# Nanobody mutations at the surface of a LexA DNA-binding domain

The nanobody covers a largely helical surface of a LexA repressor DNA-binding domain-containing protein from Bacillota bacterium. This surface joins the target's N-terminus and C-terminal helix, and mixes aliphatic side chains with polar and charged ones. All structures and binding outcomes are computed, and none has been tested experimentally.

Target: MITQIQVKILKTIKTYIEKKGYSPSLDELKKEIPLKSKEDLNGQMKSLEKLGCIKKQQSLARSIIITDQGKSLLKLLSN

Starting nanobody: QVQLQESGGGLVQAGGSLRLSCAASGSTSSITITGWYRQAPGKQRELLASIASSGNTFYADSVKDRFTISRDNAKNTVYLQINSLKPEDTAVYYCNSQVERRGGDSEEYWGQGTQVTVSS

This is the structural model for those sequences.
């Protein structure tokens, strides 16, 4: 089950990429997400990746990609 | 091409339950996600729940305790079980399926809707 905080994370990543043309860093993402720590954000990001909504490269900053499944969910939410 | 048909709506007393069906036909193997929406007169359409081809689900907070989405792949049908119905649940309920196309584009298909009316 995808949670409401995970939906907010997805929407924030999408909006950032639309505005900037590249992935947010974790620090930038943390500023927009109401979580207590970057460790909590990182845990949510791992869950989103396990659920198939995003991908990221382990050793590369700004490497977040929203998958086709993540895009499909975001499209349903925007209807 | 995908066609969707909703069914299972009707008149029900408050506290009752209904199971809505979204039967898909046509090129259904390419469906990536199916969602259920509702729209009451004069209100914005709202997403209630979705189920991805992977089985992952999403629920709107307003319904997560009362509604359950499920899928029967043999019948190409997505169900929405709607329990503990209230008069404010009165609306037309729609399903929507999205189909992945090669090249990253997607297409969406809507059903015609099924009316749910909850009396006090």
């Amino acid at each position: 089950m995808i949670t409401q905080i995970q939906v907010k994370i997805l929407k924030t990543i999408k909006t950032y990429i639309e505005k900037k043309g590249y992935s947010p860093s974790l620090d930038e993402l943390k500023k927009e997400i109401p979580l207590k720590s970057k460790e909590d954000l990182n845990g949510q990001m791992k869950s989103l990746e396990k659920l198939g909504c995003i991908k990221k490269q382990q050793s590369l900053a700004r490497s977040i990609i929203i998958t086709d499944q993540g895009k499909s969910l975001l499209k349903l939410l925007s209807n | 091409q995908v066609q969707l048909q909703e069914s299972g709506g009707g008149l029900v007393q408050a506290g009752g339950s209904l199971r809505l069906s979204c039967a898909a036909s046509g090129s259904t193997s390419s469906i990536t996600i199916t969602g259920w929406y509702r729209q009451a007169p004069g209100k914005q359409r709202e997403l209630l729940a979705s189920i991805a081809s992977s089985g992952n689900t999403f629920y709107a907070d307003s319904v997560k305790d009362r509604f359950t989405i499920s899928r029967d792949n043999a019948k190409n049908t997505v169900y929405l079980q709607i329990n503990s119905l209230k008069p404010e649940d009165t609306a037309v309920y729609y399903c929507n399926s999205q189909v992945e196309r090669r090249g990253g584009d997607s297409e969406e298909y809507w059903g015609q809707g099924t009316q749910v009316t909850v009396s006090s």

Numbering is sequential along each chain and follows no antibody scheme. Each trial mutates the current lead, initially the starting nanobody.

## CDR2 and the CDR3 rim

Trial 1 is A52I+N56D. Binder Ala52 rests against target Gln69, while binder Asn56 contacts target Leu51 and hydrogen-bonds to its backbone and to Gln69. Following these mutations, the target is predicted to be bound far worse than by the current lead. No reliable binding mode emerges. Isoleucine may crowd the site, and aspartate cannot donate the hydrogen bond that a backbone carbonyl would need.

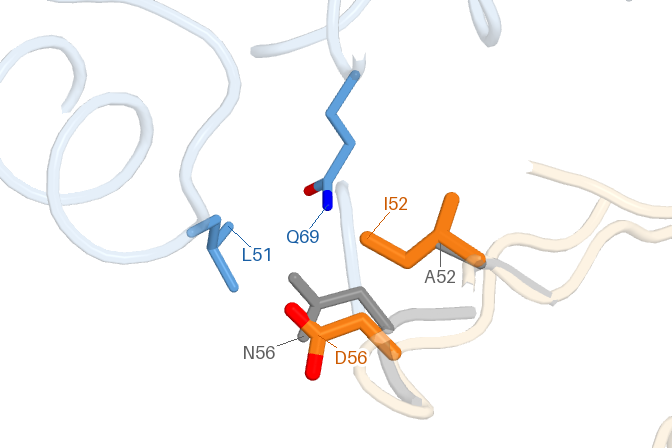
A52I+N56D overlaid on the earlier pose near target Leu51 and Gln69, with old side chains gray, new ones orange and target residues blue. Only one of the repeated predictions is pictured each time, with dashes for its possible hydrogen bonds; the text follows the consensus of the predictions, so the two can differ.

Trial 2, N56V+E100Y, changes the same Asn56 along with binder Glu100, which lies near the like-charged target Asp68. With both applied, predicted binding is greatly enhanced, and the variant becomes the current lead. Val56 trades hydrogen bonds for nonpolar contact with target Ile2 and Leu51, and Tyr100 lies against Asp68. Better hydrophobic packing and relief of charge repulsion could both contribute.

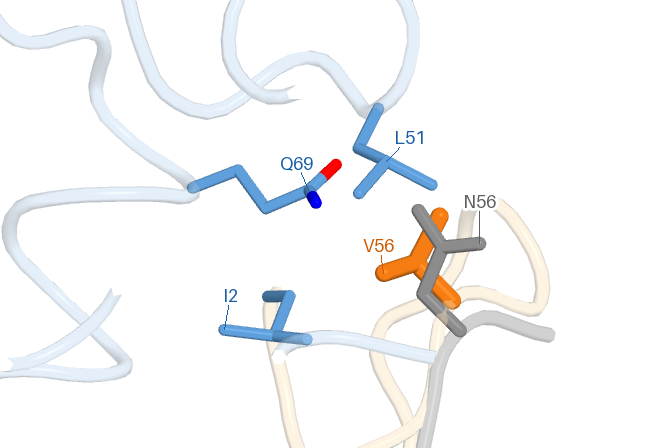
N56V beside target Ile2, Leu51 and Gln69.

Trial 3 is G35V+E108D. Binder Gly35 grazes target Leu76, and binder Glu108 hydrogen-bonds to target Asn79. Relative to the current lead, the pair seems to strongly disfavor complex formation in the model. The nanobody adopts a different pose, with Val35 brushing target Leu60 and Asp108 forming a salt bridge with target Arg62. Added bulk near Leu76 or the shorter acid may undermine the original arrangement.

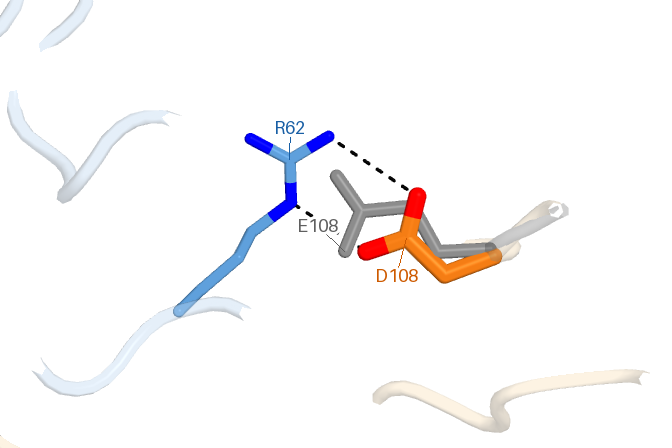
E108D near target Arg62, with the old binder overlaid on the new pose.

## The aliphatic patch and its neighbors

Trial 4, F58W+E108N, alters Glu108 and binder Phe58, whose ring sits against target Ile2, Gln4, Val7, Leu73 and Leu77. The target is expected to be bound far less well than by the current lead. Asn108 keeps the bond to Asn79, but Trp58 loses Gln4 and Val7. The larger ring may fit poorly, although the lost charge could also matter.

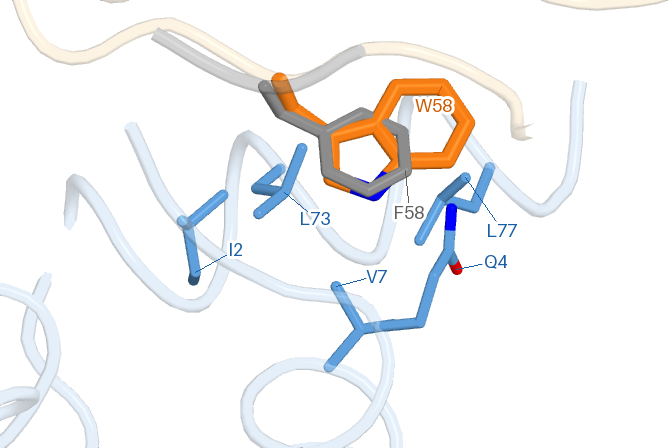
F58W among target Ile2, Gln4, Val7, Leu73 and Leu77.

Trial 5, T32I+F58S, replaces Phe58 and binder Thr32, which touches target Ser72. With these applied, modeled binding is sharply reduced, and no dependable pose is found. Serine is probably too small and polar to cover the patch beneath the ring.

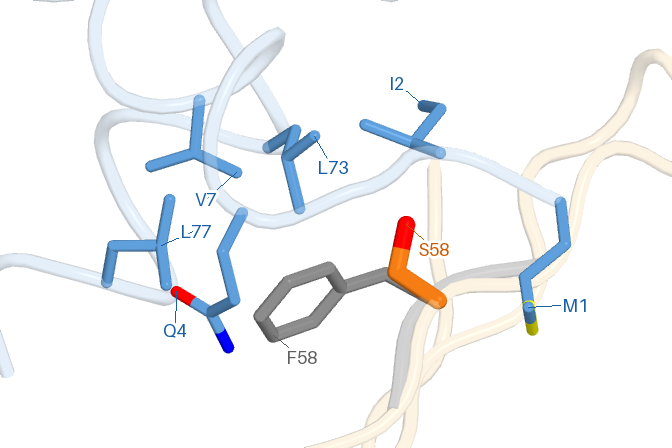
F58S overlaid on the earlier pose near target Ile2, Val7, Leu73 and Leu77.

Trial 6, T57V+F58S, combines that same Phe58 mutation with one at binder Thr57, whose backbone hydrogen-bonds to the backbone of target Ile2. Relative to the current lead, predicted complex formation is strongly disfavored, again without a settled pose. Valine can in principle keep a backbone bond, so the shared F58S is the likelier cause, though it is never tested alone.

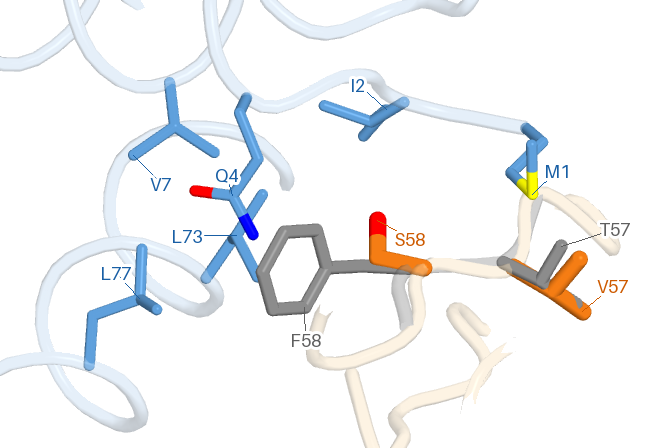
T57V+F58S overlaid on the earlier pose near target Met1, Ile2, Leu73 and Leu77.

## Polar contacts and the C-terminal helix

Trial 7 is S54N+Y100Q. Binder Ser54 hydrogen-bonds to target Gln69, and binder Tyr100 rests on target Asp68. Following these mutations, the target is predicted to be bound better, and this variant becomes the current lead. Asn54 keeps Gln69 and adds a hydrogen bond to the target's Leu51 backbone. Gln100 stays against Asp68 and bonds to target Ser72, while binder Glu108 gains a salt bridge with target Lys75. Neutral amides appear to suit these sites, offering hydrogen bonds without adding charge.

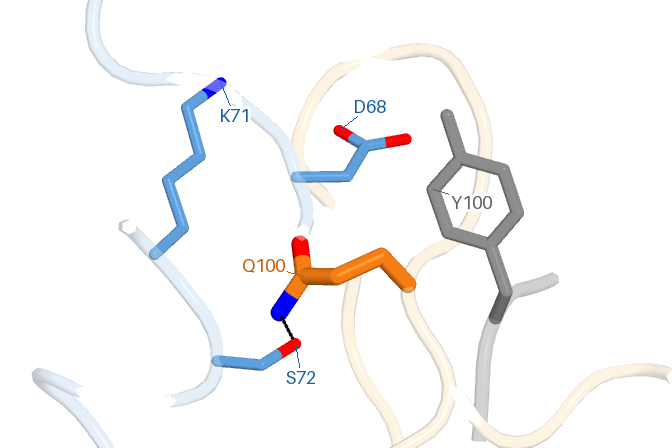
Y100Q beside target Asp68, Lys71 and Ser72.

Trial 8, T34P+N96Y, concerns two binder residues at target Leu76: Thr34 touches it lightly and Asn96 packs against it. With both applied, computed binding falls steeply, and no pose is well supported. Proline may distort the binder's backbone, or tyrosine may overfill the space beside Leu76.

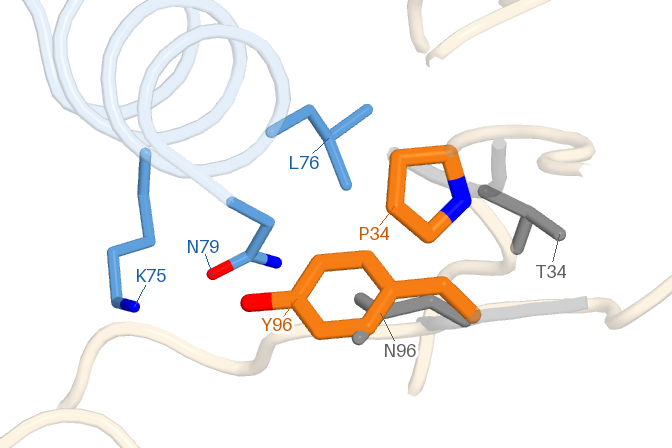
T34P+N96Y overlaid on the earlier pose near target Lys75, Leu76 and Asn79.

## CDR2 and the target's N-terminus

Trial 9, N54L+F58I, replaces binder Asn54, bonded to target Leu51 and Gln69, and Phe58 on the aliphatic patch. Relative to the current lead, the model strongly disfavors this complex. Leu54 only skims Gln69, and Ile58 retains just target Ile2 and Leu73. Binder Val56 and Thr57 also lose Ile2, and binder Tyr59 loses target Met1. Hydrophobicity apparently cannot substitute for the amide's bonds and the ring's shape.

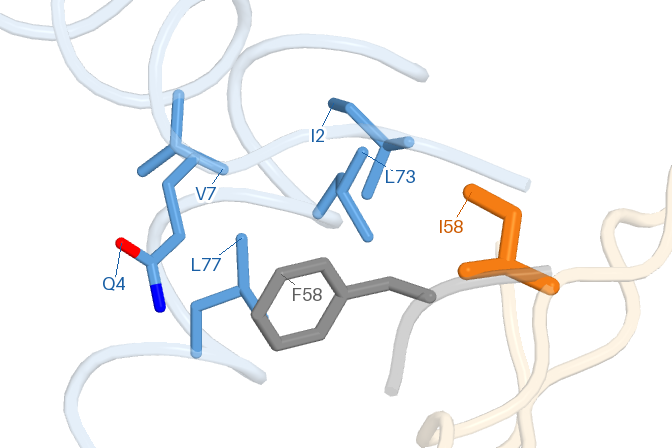
F58I among target Ile2, Gln4, Val7, Leu73 and Leu77.

Trial 10 is S50P+V56L. Binder Ser50 lightly contacts target Leu73 and Leu76, and binder Val56 lies against target Ile2 and Leu51. The predicted result is much weaker binding than by the current lead. Pro50 keeps the light contacts, but Leu56 reaches only Leu51. Thr57 loses its backbone bond, and Phe58 loses target Gln4 and Val7. Either mutation may shift CDR2 away from the target's N-terminus.

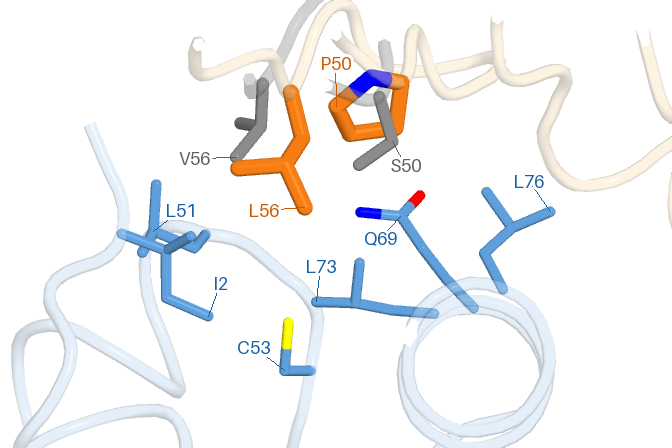
S50P+V56L near target Ile2, Leu51, Leu73 and Leu76.

Trial 11, A52S+T57L, alters binder Ala52, against target Gln69, and binder Thr57, backbone-bonded to target Ile2. With these applied, predicted binding is reduced, though less severely than in trial 10. Ser52 hydrogen-bonds to Gln69, binder Asn54 gains packing there, and Leu57 preserves the backbone bond. Phe58, however, loses target Ile2 and Gln4, which may outweigh the gains.

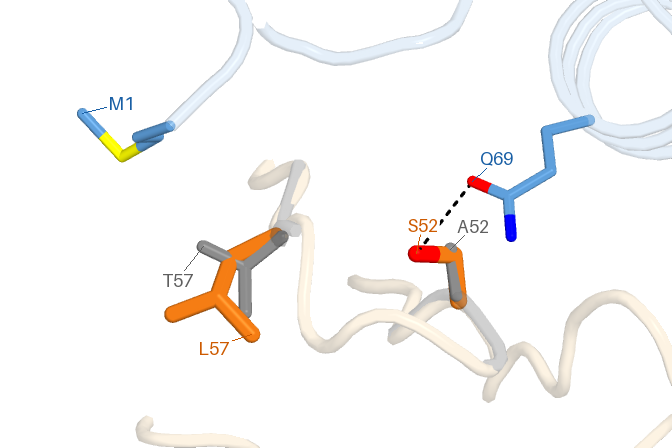
A52S+T57L near target Met1 and Gln69.

Trial 12, T34Q+F58M, changes binder Thr34, at the edge of target Leu76, and Phe58 on the patch. Relative to the current lead, modeled complex formation is far less favorable, and no convincing pose results. Flexible methionine may be a poor replacement for a flat ring, but Gln34 could also be responsible.

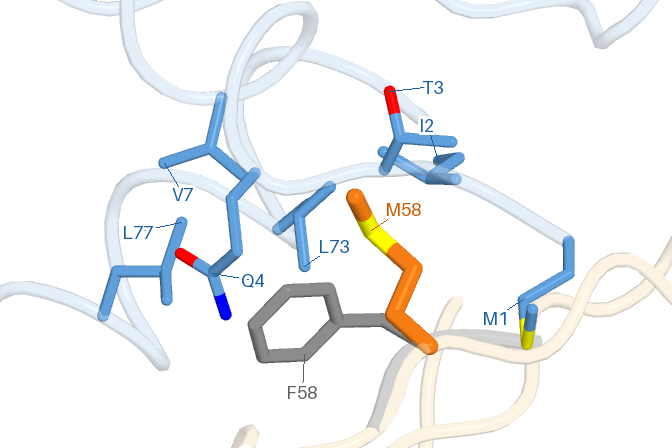
F58M overlaid on the earlier pose near target Ile2, Gln4, Val7, Leu73 and Leu77.

## The helix face and the Leu51 region

Trial 13 is Q100D+E108A. Binder Gln100 contacts target Asp68 and Ser72, and binder Glu108 engages target Lys75 and Asn79. Following these mutations, the target is expected to be bound far worse. Asp100 places a negative charge against Asp68 and loses the Ser72 bond, while Ala108 makes no consistent contact. Both changes plausibly spoil the match of charges along the helix.

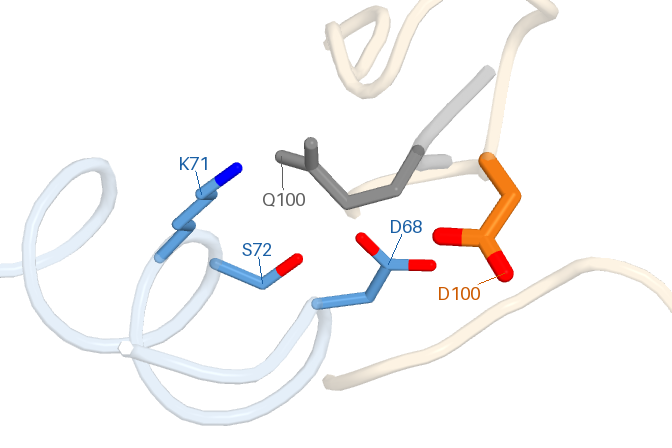
Q100D beside target Asp68, Lys71 and Ser72.

Trial 14, T32Q+N54L, replaces two hydrogen-bonding binder residues: Thr32, now bonded to target Ser72, and Asn54, bonded to target Leu51 and Gln69. With both applied, computed binding is much reduced. Gln32 only brushes target Asp68, Gln69 and Ser72, and Leu54 scarcely reaches Gln69. Phe58 loses target Ile2, binder Gln98 loses Ser72, and the Glu108 salt bridge disappears. Losing the polar anchors may loosen the wider interface.

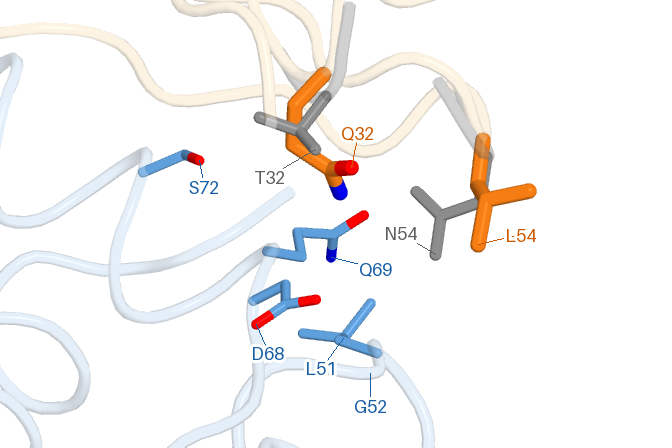
T32Q+N54L near target Leu51, Asp68, Gln69 and Ser72.

Trial 15 is I33R+S50R. Binder Ile33 sits against target Ser72, Leu73 and Leu76, with binder Ser50 just touching both leucines. Relative to the current lead, the pair is predicted to strongly disfavor complex formation, and no credible pose is obtained. Long, charged side chains probably fit badly against this leucine-rich face.

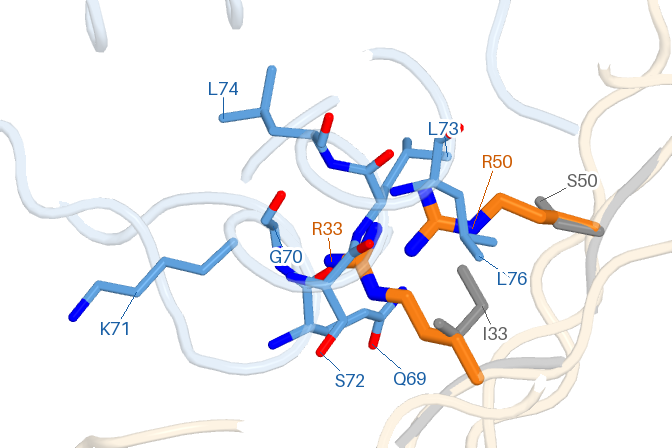
I33R+S50R overlaid on the earlier pose near target Ser72, Leu73 and Leu76.

Trial 16, N54S+V56N, restores the starting residues in place of binder Asn54, bonded to target Leu51 and Gln69, and binder Val56, against target Ile2 and Leu51. Following this reversion, predicted binding is far worse than by the current lead. Ser54 bonds only to Gln69. Asn56 contacts Leu51 and takes over the bond to its backbone, but misses Ile2. The Asn54 and Val56 pair probably helps by supplying both that bond and the nonpolar contact.

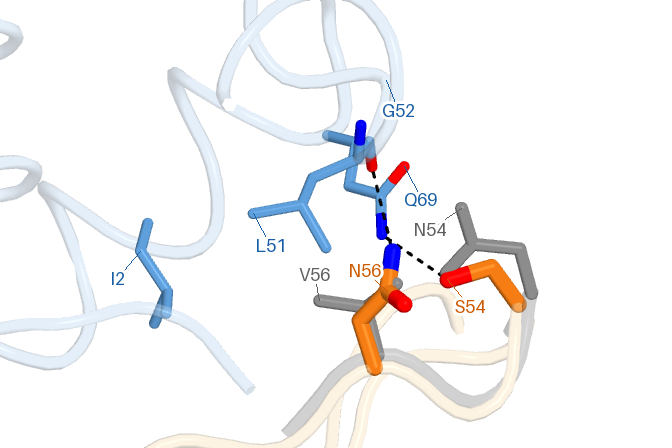
N54S+V56N near target Ile2, Leu51, Gly52 and Gln69.

## The complex and its requirements

The best design comes from trial 7 and carries S54N+N56V+E100Q relative to the start. It is predicted to bind far better than the starting nanobody, with a confidently modeled interface.

Final nanobody: QVQLQESGGGLVQAGGSLRLSCAASGSTSSITITGWYRQAPGKQRELLASIASNGVTFYADSVKDRFTISRDNAKNTVYLQINSLKPEDTAVYYCNSQVQRRGGDSEEYWGQGTQVTVSS

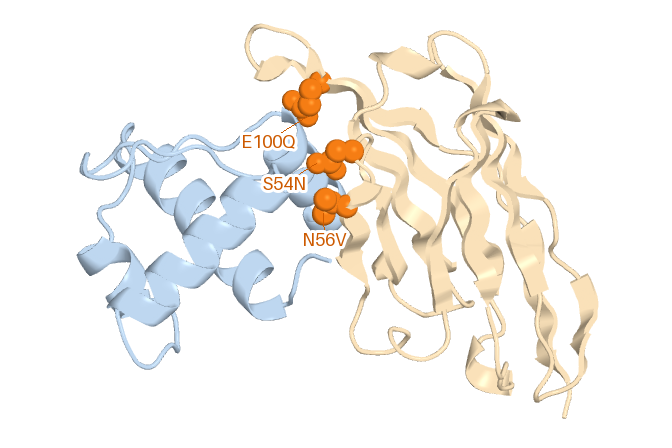
The final complex, with the target pale blue, the binder pale orange and side chains that differ from the start as orange spheres.

Because every trial changes two residues, preferences at single positions remain inferences. The predictions favor a hydrophobic center, with binder Phe58 covering target Ile2, Val7, Leu73 and Leu77, compact Val56 against Ile2 and Leu51, and Ile33 against Leu73 and Leu76. Framework Tyr37 and Leu47 retain their contacts around target Leu76, and binder Thr57 pairs with the target's Ile2 backbone.

Around this center, the predictions favor polar side chains of suitable reach: binder Asn54 for the target's Leu51 backbone and Gln69, Thr32 for Ser72, neutral Gln100 for Asp68 and Ser72, and acidic Glu108 for Lys75 and Asn79. They argue against replacing binder Phe58, placing an acid beside target Asp68, putting leucine at binder position 54, or introducing bulk, charge or proline where the binder closely approaches target Leu73 and Leu76.